Q: What are the starting molecules, and how do they sit together?

A: The target is the MMS19 nucleotide excision repair protein from Cunninghamellaceae, possibly a single domain of it. The binder is a nanobody, numbered sequentially along its chain.

Target: MATTEAPEVIADNVQSLIPALLKLLEPEEKNAMNVRIATLKCLAQFPSSVSRDVLLPYAVYVTKQLGRTLDDKKRLVRKEAVDCRGKWFTITA

Starting binder: QVQLQESGGGLVQAGGSLRLSCAASGSISSFPIMGWYRQAPGKQREFVAISIGSILTEAGSVKGRFTISRDNAKNTVYLQMNSLEPEDTAVYYCNVRVGDDSYWGQGTQVTVSA

Predicted structure:
């Protein structure tokens, strides 16, 4: 189920939210597949929901960290990671 | 510092229902990540459900029977547990993540008798 957050809520909290979301994806956390997919869906909504200026400081960090998720053992997670990373690349393009 | 207050556990017969609540207070952003985990005796703690903003998801083993919801105004997350089975017997823990920090409740016992 897709989520829609008010853009100002995301913008006001990116500093704490982005690290929290990326931590959920770390292999050492051993989170369930559903958690990893939900996390990627949340991150994927940021580029279309929040201004580029707010996200630009995080874009390289996010896309770099998402690179590890491209090697996830579950195909569905890898598919979500590709989609999410592609959307974040539009911030730096 | 974040404080968690869990409630709603107890003893129920198989087929019954319970609703767990977890209210978070203290130094919380307006977009916390909140969820439920459980641990049965002799087993590792396992994921039950999580709210990542408006994204709500439940573990496959409980999907259809358990539903997570939240009230952002109260920083409260709920777990509605229906069609309970003895295998659901465990201590249920609330978890809140703020940035790199993770906070756990003390746990609430859920016991499902045959």
């Amino acid at each position: 189920m897709a989520t829609t957050e008010a853009p100002e809520v995301i913008a006001d909290n990116v500093q704490s939210l982005i690290p929290a979301l990326l931590k959920l994806l770390e292999p050492e956390e051993k989170n369930a597949m559903n958690v990893r997919i939900a996390t990627l869906k949340c991150l994927a909504q940021f580029p279309s929901s929040v201004s580029r200026d707010v996200l630009l400081p995080y874009a390289v960090y996010v896309t770099k960290q998402l690179g590890r998720t491209l090697d996830d053992k579950k195909r569905l997670v890898r598919k979500e990671a590709v989609d999410c990373r592609g959307k974040w690349f539009t911030i730096t393009a | 510092q974040v404080q968690l207050q869990e409630s709603g556990g107890g003893l129920v017969q198989a087929g019954g229902s319970l609703r767990l609540s977890c209210a978070a207070s203290g130094s919380i952003s307006s977009f916390p990540i909140m969820g439920w985990y459980r641990q049965a005796p002799g087993k590792q703690r396992e994921f039950v459900a999580i709210s990542i903003g408006s994204i709500l998801t439940e573990a496959g083993s409980v999907k259809g029977r358990f539903t997570i919801s939240r009230d952002n105004a109260k920083n409260t997350v709920y777990l509605q547990m229906n069609s309970l089975e003895p295998e659901d017997t465990a201590v249920y823990y609330c978890n809140v993540r703020v940035g790199d920090d993770s906070y756990w409740g003390q746990g609430t016992q859920v016991t499902v008798s045959a």

Every structure and outcome here is a computed prediction, with no affinity measured.

The nanobody lies against a mostly helical surface. Its CDR1 residues Phe31 and Ile33 cover a stretch from target Glu5 to Leu24, while Ile50, Ile52, Ile55 and Thr57 in CDR2 rest on the helix running from Asn34 through Cys42. Framework Phe47 meets target Ala32 and Val35, and Arg97 in CDR3 forms a salt bridge with target Glu29.

Q: Binder Asp100, in CDR3, grazes target Pro19 and Lys23. What does D100E do to target engagement?

A: Engagement is predicted to be much stronger, making this the best design so far. Glu100 still only grazes those residues, but binder Gly99 gains a backbone hydrogen bond with target Ser16, and other contacts rearrange. The longer acid may sit better near the positive Lys23, though the contacts do not explain so large a gain.

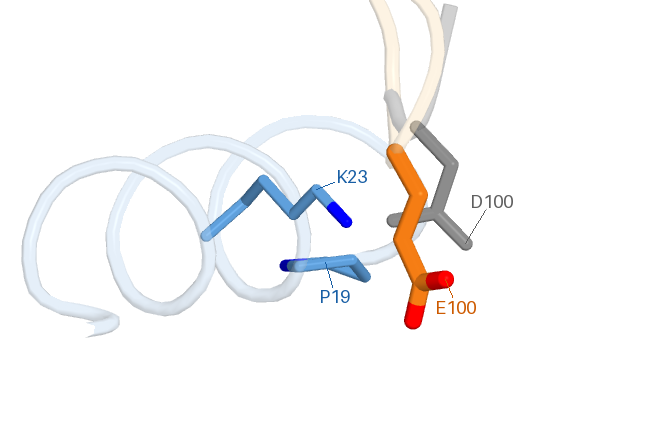
D100E near target Pro19 and Lys23, with the old side chain gray, the new one orange and target residues blue. Here and below, any dashes link polar atoms that lie close in one sampled model; some don't hold up in repeat predictions, and the text doesn't count them.

Q: Binder Gly53, in CDR2, has only a faint contact with target Glu5. Should G53V be avoided?

A: No, it boosts predicted binding and is carried forward. Val53 packs against target Ala6, Val9, Leu17 and Cys42, probably filling a hydrophobic hollow that glycine leaves empty. Binder Ser30 gains a hydrogen bond to target Ser16, while Ile33 loosens its hold.

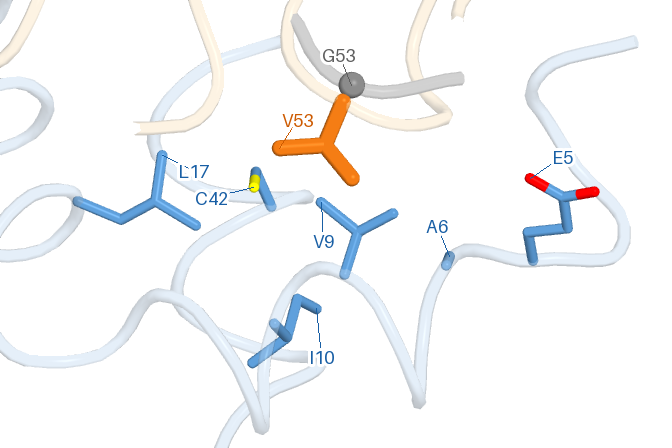
G53V with target Ala6, Val9, Leu17 and Cys42.

Q: In CDR1, Ile33 now brushes target Ala20, Leu21 and Leu24. What would you expect from I33F?

A: Expect much weaker binding than the best design so far. Phe33 packs against all of those and Leu17, but binder Ser30 and Phe31 lose their hydrogen bonds to the target. The ring may be too bulky to fit without displacing its loop.

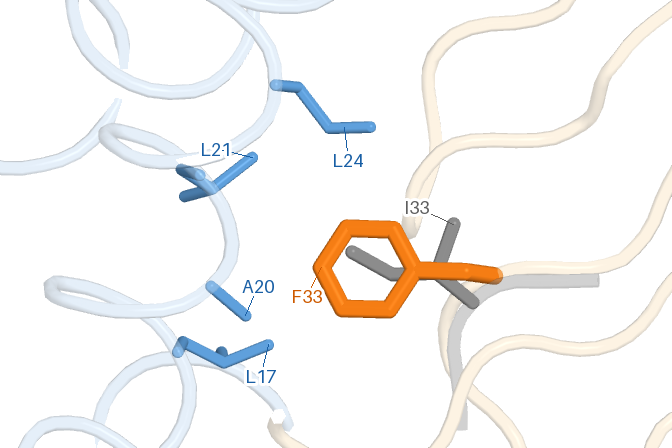
I33F with target Leu17, Ala20, Leu21 and Leu24.

Q: Gly99, in CDR3, lies lightly against target Ser16 and Ala20. How does G99N affect engagement?

A: There is probably no change, so it is not kept. Asn99 rests on Ser16 and forms a backbone hydrogen bond with Ala20. The site seems to have room for a side chain without rewarding this one.

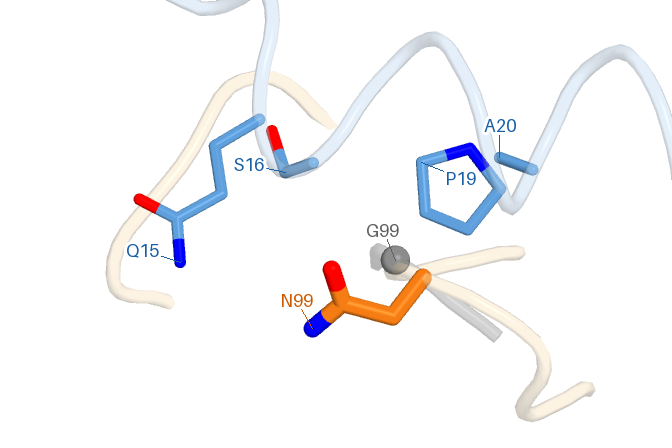
G99N beside target Ser16 and Ala20.

Q: Ile55, in CDR2, packs against target Ala38, Lys41 and Cys42. Is I55K one to avoid?

A: Yes, predicted binding drops. Lys55 keeps only the Ala38 contact. It likely trades compact hydrophobic packing for an unwelcome positive charge near target Lys41.

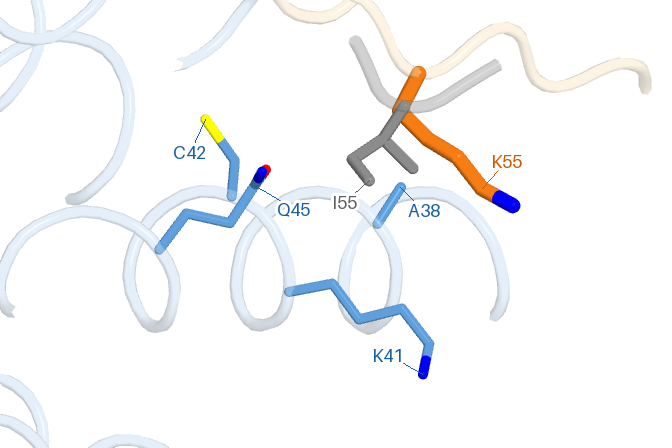
I55K with target Ala38, Lys41 and Cys42.

Q: Binder Phe31 contacts target Val9 and Asn13, Ile50 meets Val35, Arg97 holds Leu24 and Glu29, and Gly99 skims Ser16 and Ala20. What would you expect from F31L, I50Y, R97W and G99W together?

A: Expect far weaker binding. The nanobody adopts a different pose, with Tyr50 on target Val9 and Leu17, both tryptophans at Gln45, and Leu31 making no steady contact. Added bulk and the lost salt bridge are plausible causes, but no single mutation can be blamed.

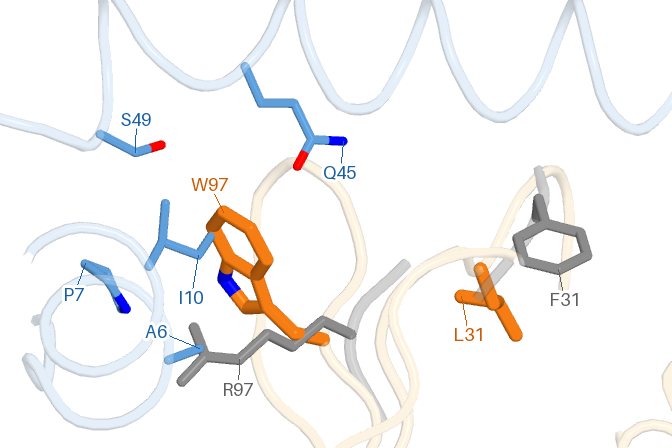
R97W and F31L in superimposed designs, with target Ala6, Ile10, Gln45 and Ser49.

Q: Ile33 again lightly meets target Ala20, Leu21 and Leu24. What is the consequence of I33T?

A: Engagement is probably weaker. The pose changes, leaving Thr33 just within reach of target Ala6. Since both a small polar residue and a large ring do worse, this position appears to suit a medium-sized aliphatic side chain.

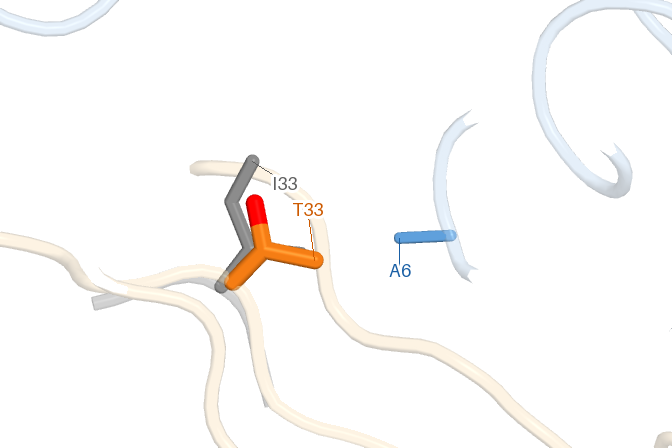
I33T in superimposed designs, with target Ala6.

Q: Should G99A be avoided, where the binder's glycine skims target Ser16 and Ala20?

A: Not necessarily; it is predicted to be neutral, and Gly99 stays. Ala99 packs against Ser16, a contact that seems to count for little, as it does with asparagine.

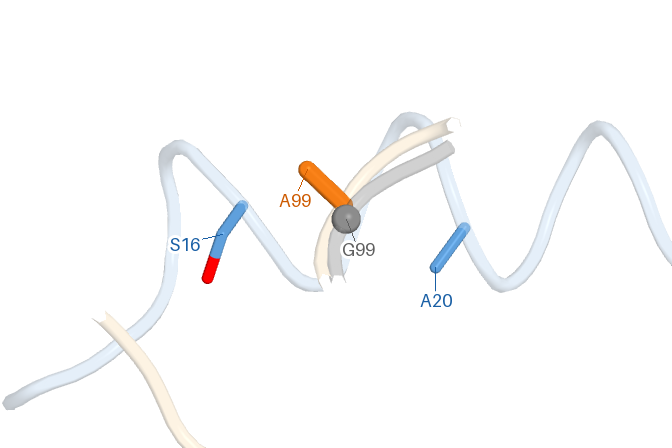
G99A beside target Ser16 and Ala20.

Q: Thr57, in CDR2, rests on target Asn34 and Ala38. What would you expect from T57D?

A: Expect roughly unchanged binding, so the best design so far stands. Asp57 hydrogen-bonds to Asn34, and binder Phe47 also reaches that residue. The new polar contact may simply offset the lost packing.

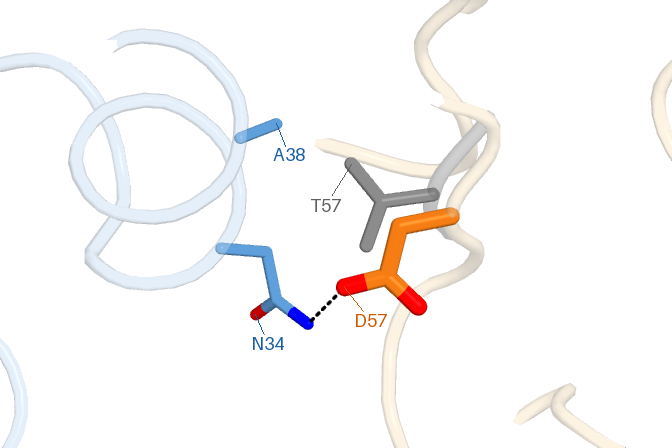
T57D with target Asn34 and Ala38.

Q: Ile52, in CDR2, sits against target Ala38, Thr39 and Cys42. What does I52L do to engagement?

A: It probably weakens it. The binder settles into another pose, where Leu52 meets target Ile10 and Cys42. Leucine is just as large and hydrophobic but branches farther from the backbone, so shape likely matters here.

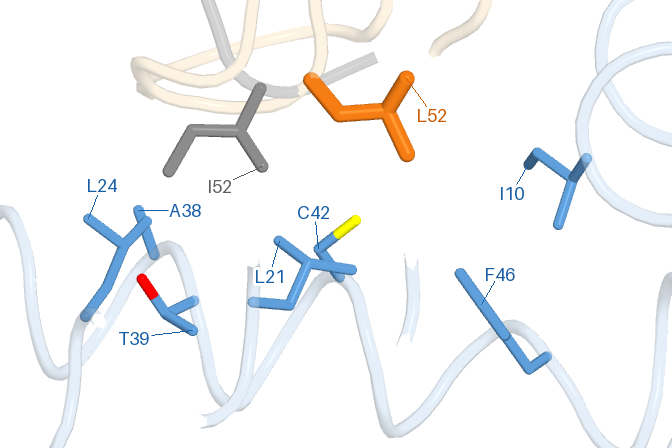
I52L with target Ile10, Ala38, Thr39 and Cys42.

Q: Binder Ser54 grazes target Ala6 and Gln45, Thr57 rests on Asn34 and Ala38, Arg97 holds Leu24 and Glu29, and Glu100 now packs on Pro19. Should the combination of S54F, T57I, R97V and E100I be avoided?

A: Yes, modelled binding falls. The pose shifts, with Phe54 covering target Glu5, Ala6 and Val9 and Ile57 keeping threonine's partners. Val97 and Ile100 make only glancing contacts. Losing the salt bridge may outweigh the new packing, though the mutations cannot be separated.

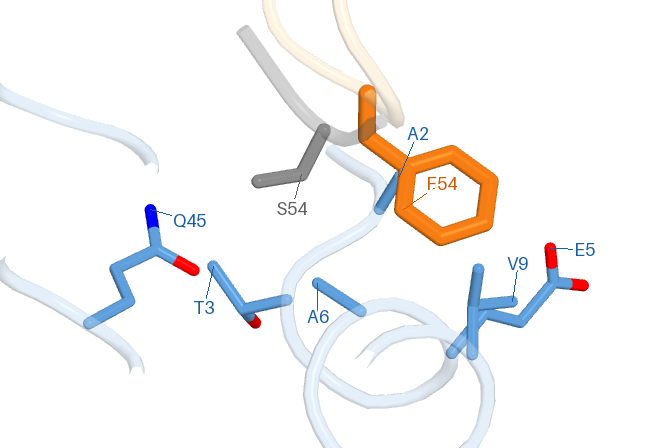
S54F with target Glu5, Ala6, Val9 and Gln45.

Q: Binder Phe31 contacts target Val9 and Asn13, and Ile55 covers Ala38, Lys41 and Cys42. In CDR2, Ser54 also brushes Ala6 and Gln45, and Ala59 brushes Asn34. What would you expect from F31Q, S54T, I55L and A59V?

A: Expect much weaker binding. In a shifted pose, Gln31 and Val59 pack against the target, but Thr54 has no stable partner and Leu55 only skims target Thr3 and Glu5. Binder Ile52 and Val53 lose contacts too, suggesting that the mutations collectively unseat CDR2.

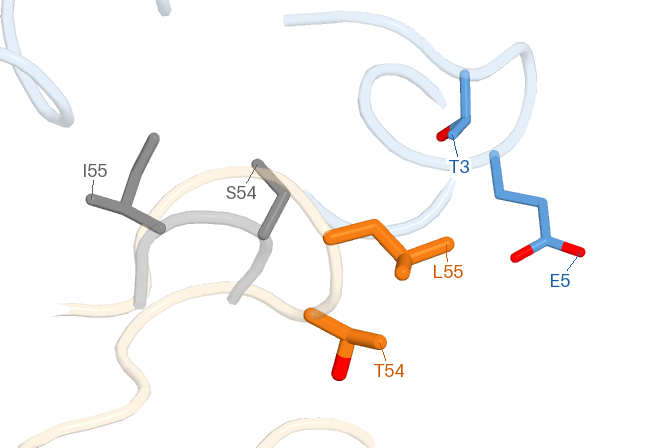
I55L and S54T in superimposed designs, with target Thr3 and Glu5.

Q: In CDR1, Ser30 hydrogen-bonds to target Ser16. In CDR2, Ile55 covers Ala38, Lys41 and Cys42, and the Glu58 backbone bonds to Asn34, while Gly99 in CDR3 skims Ser16 and Ala20. How do S30R, I55V, E58Y and G99L affect engagement?

A: Engagement is probably stronger, and this becomes the best design so far. Val55 and Tyr58 preserve their predecessors' contacts, and Leu99 packs on Ser16 and bonds to the Ala20 backbone. Arg30 hardly reaches the target and Phe31 loses its grip, but binder Pro32 and Ile33 gain target Leu17, and Arg97 gains a hydrogen bond to target Asn31. The loops may be better seated overall, but no one mutation earns the credit.

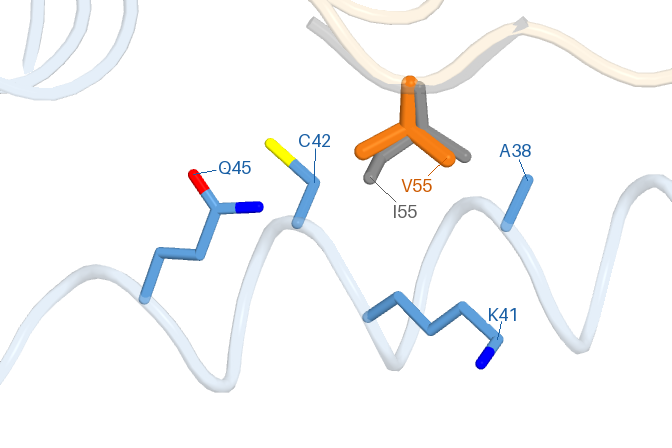
I55V with target Ala38, Lys41 and Cys42.

Q: Binder Thr57 still rests on target Asn34 and Ala38. Should T57A be avoided?

A: Not necessarily; predicted binding is about the same, and threonine stays. Ala57 keeps Asn34 and gives up Ala38, which suggests that neither that contact nor the hydroxyl is essential.

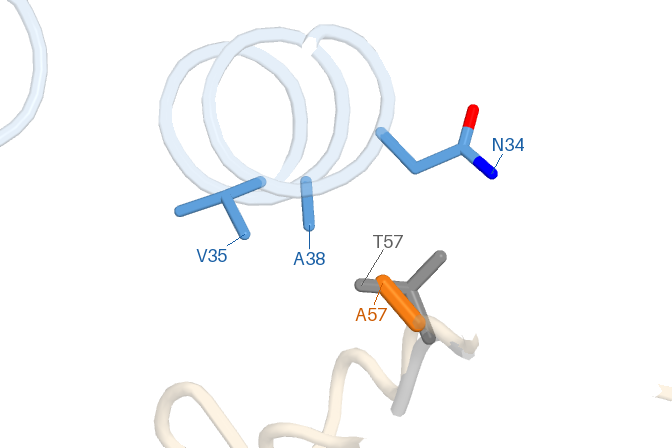
T57A with target Asn34, Val35 and Ala38.

Q: Binder Arg30 grazes target Val9 and Asn13, Ile33 packs on Leu17 and Leu24, Ile52 on Ala38, Thr39 and Cys42, and Glu100 on Pro19 and Lys23. What would you expect from R30L, I33Y, I52G and E100W?

A: Expect far weaker binding. No reliable pose emerges, so new contacts cannot be read. A ring at 33 and a missing side chain at 52 are plausible culprits, given the single mutations at those sites.

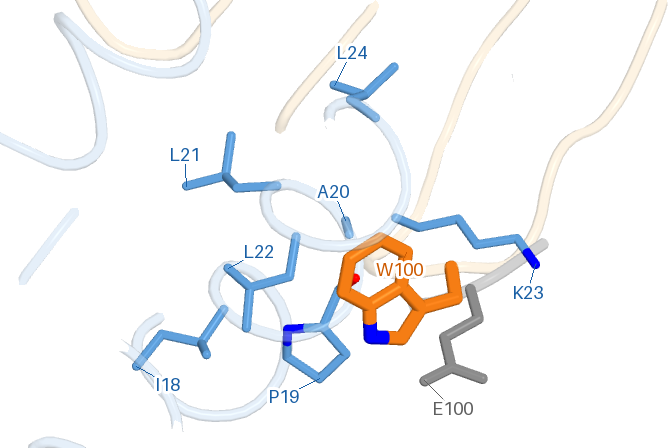
E100W superimposed on the earlier design, near target Pro19 and Lys23.

Q: Binder Val53 sits among target Ala6, Val9, Leu17 and Cys42. Ile33 meets Leu17 and Leu24, Thr57 meets Asn34 and Ala38, and Glu100 meets Pro19 and Lys23. What do I33V, V53S, T57V and E100Y do to engagement?

A: It is predicted to be much weaker, and the binder's placement is too uncertain to interpret. Serine may undo valine's hydrophobic packing at 53, but the other mutations could contribute as well.

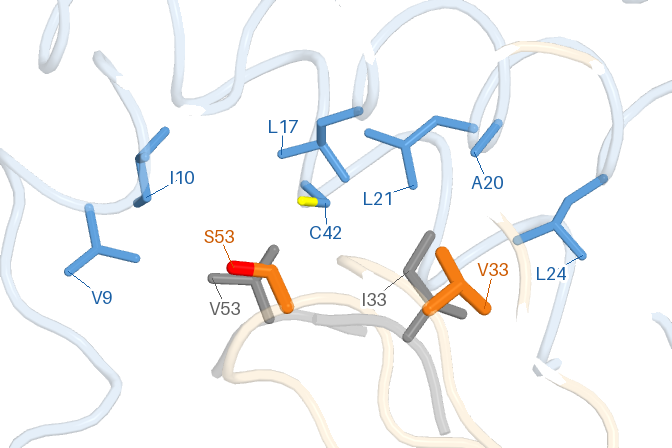
V53S and I33V with target Val9, Leu17, Leu24 and Cys42.

Q: Binder Val55 packs against target Ala38, Lys41 and Cys42. Is V55P one to avoid?

A: Yes, computed binding drops. Pro55 makes no lasting contact, and elsewhere the binder loses its packing on target Leu17 through Pro32 and Ile33, along with the bond to Asn31. Proline's constrained backbone may bend CDR2 away from the helix.

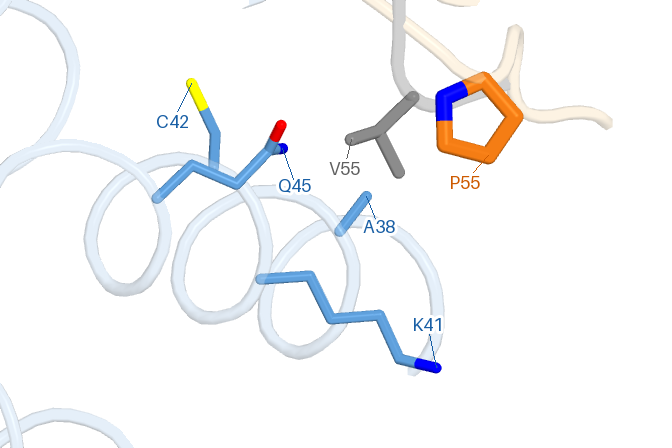
V55P with target Ala38, Lys41 and Cys42.

Q: With binder Thr57 on target Asn34 and Ala38, what would you expect from T57H?

A: Expect much weaker binding. His57 additionally reaches target Ile37 and Lys41, but binder Pro32 and Ile33 come off Leu17 and Leu99 loses its backbone bond. Since alanine and aspartate are tolerated, the larger ring probably nudges the binder out of place.

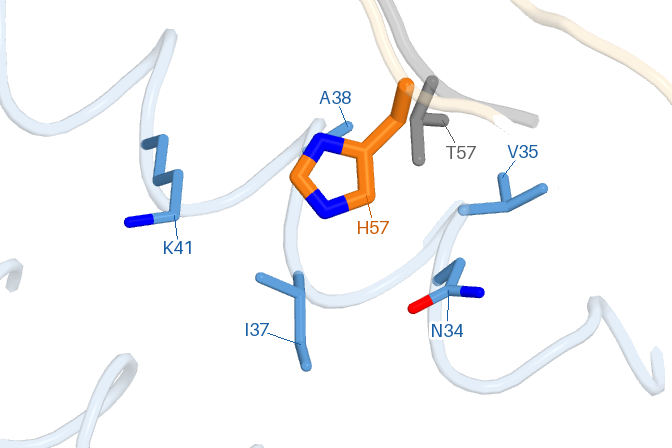
T57H with target Asn34, Ile37, Ala38 and Lys41.

Q: Which design is best overall?

A: It is the one combining D100E, G53V, S30R, I55V, E58Y and G99L. It is predicted to bind far better than the start, and its interface is modelled with confidence.

Final binder: QVQLQESGGGLVQAGGSLRLSCAASGSISRFPIMGWYRQAPGKQREFVAISIVSVLTYAGSVKGRFTISRDNAKNTVYLQMNSLEPEDTAVYYCNVRVLEDSYWGQGTQVTVSA

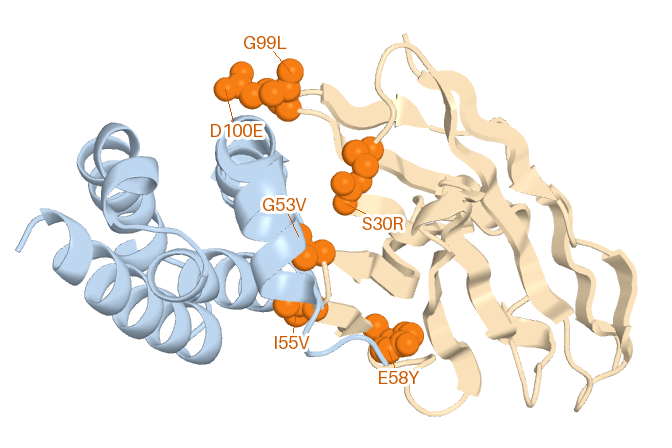
The final complex, with the target pale blue, the binder pale orange and side chains that differ from the start as orange spheres.

Q: What does this target want from a binder?

A: The predictions favor compact, branched hydrophobic side chains at the center. In CDR2, that means Ile52 on target Ala38, Thr39 and Cys42, Val53 in the hollow by Val9 and Leu17, and valine or isoleucine at 55. Binder Ile33 covers target Leu17 and Leu24, helped by Pro32, while Phe47 rests on Ala32 and Val35.

Around that center they favor glutamate over aspartate at binder position 100, near target Lys23. Arg97 pairs with target Glu29 in every improved design, although it is never changed alone. Position 99 accepts several side chains, and 57 tolerates small ones.

The predictions argue against phenylalanine or threonine at 33, leucine at 52, lysine or proline at 55, and histidine at 57. Extra contacts from a bulky side chain appear to be a poor trade when they unseat the rest of the interface.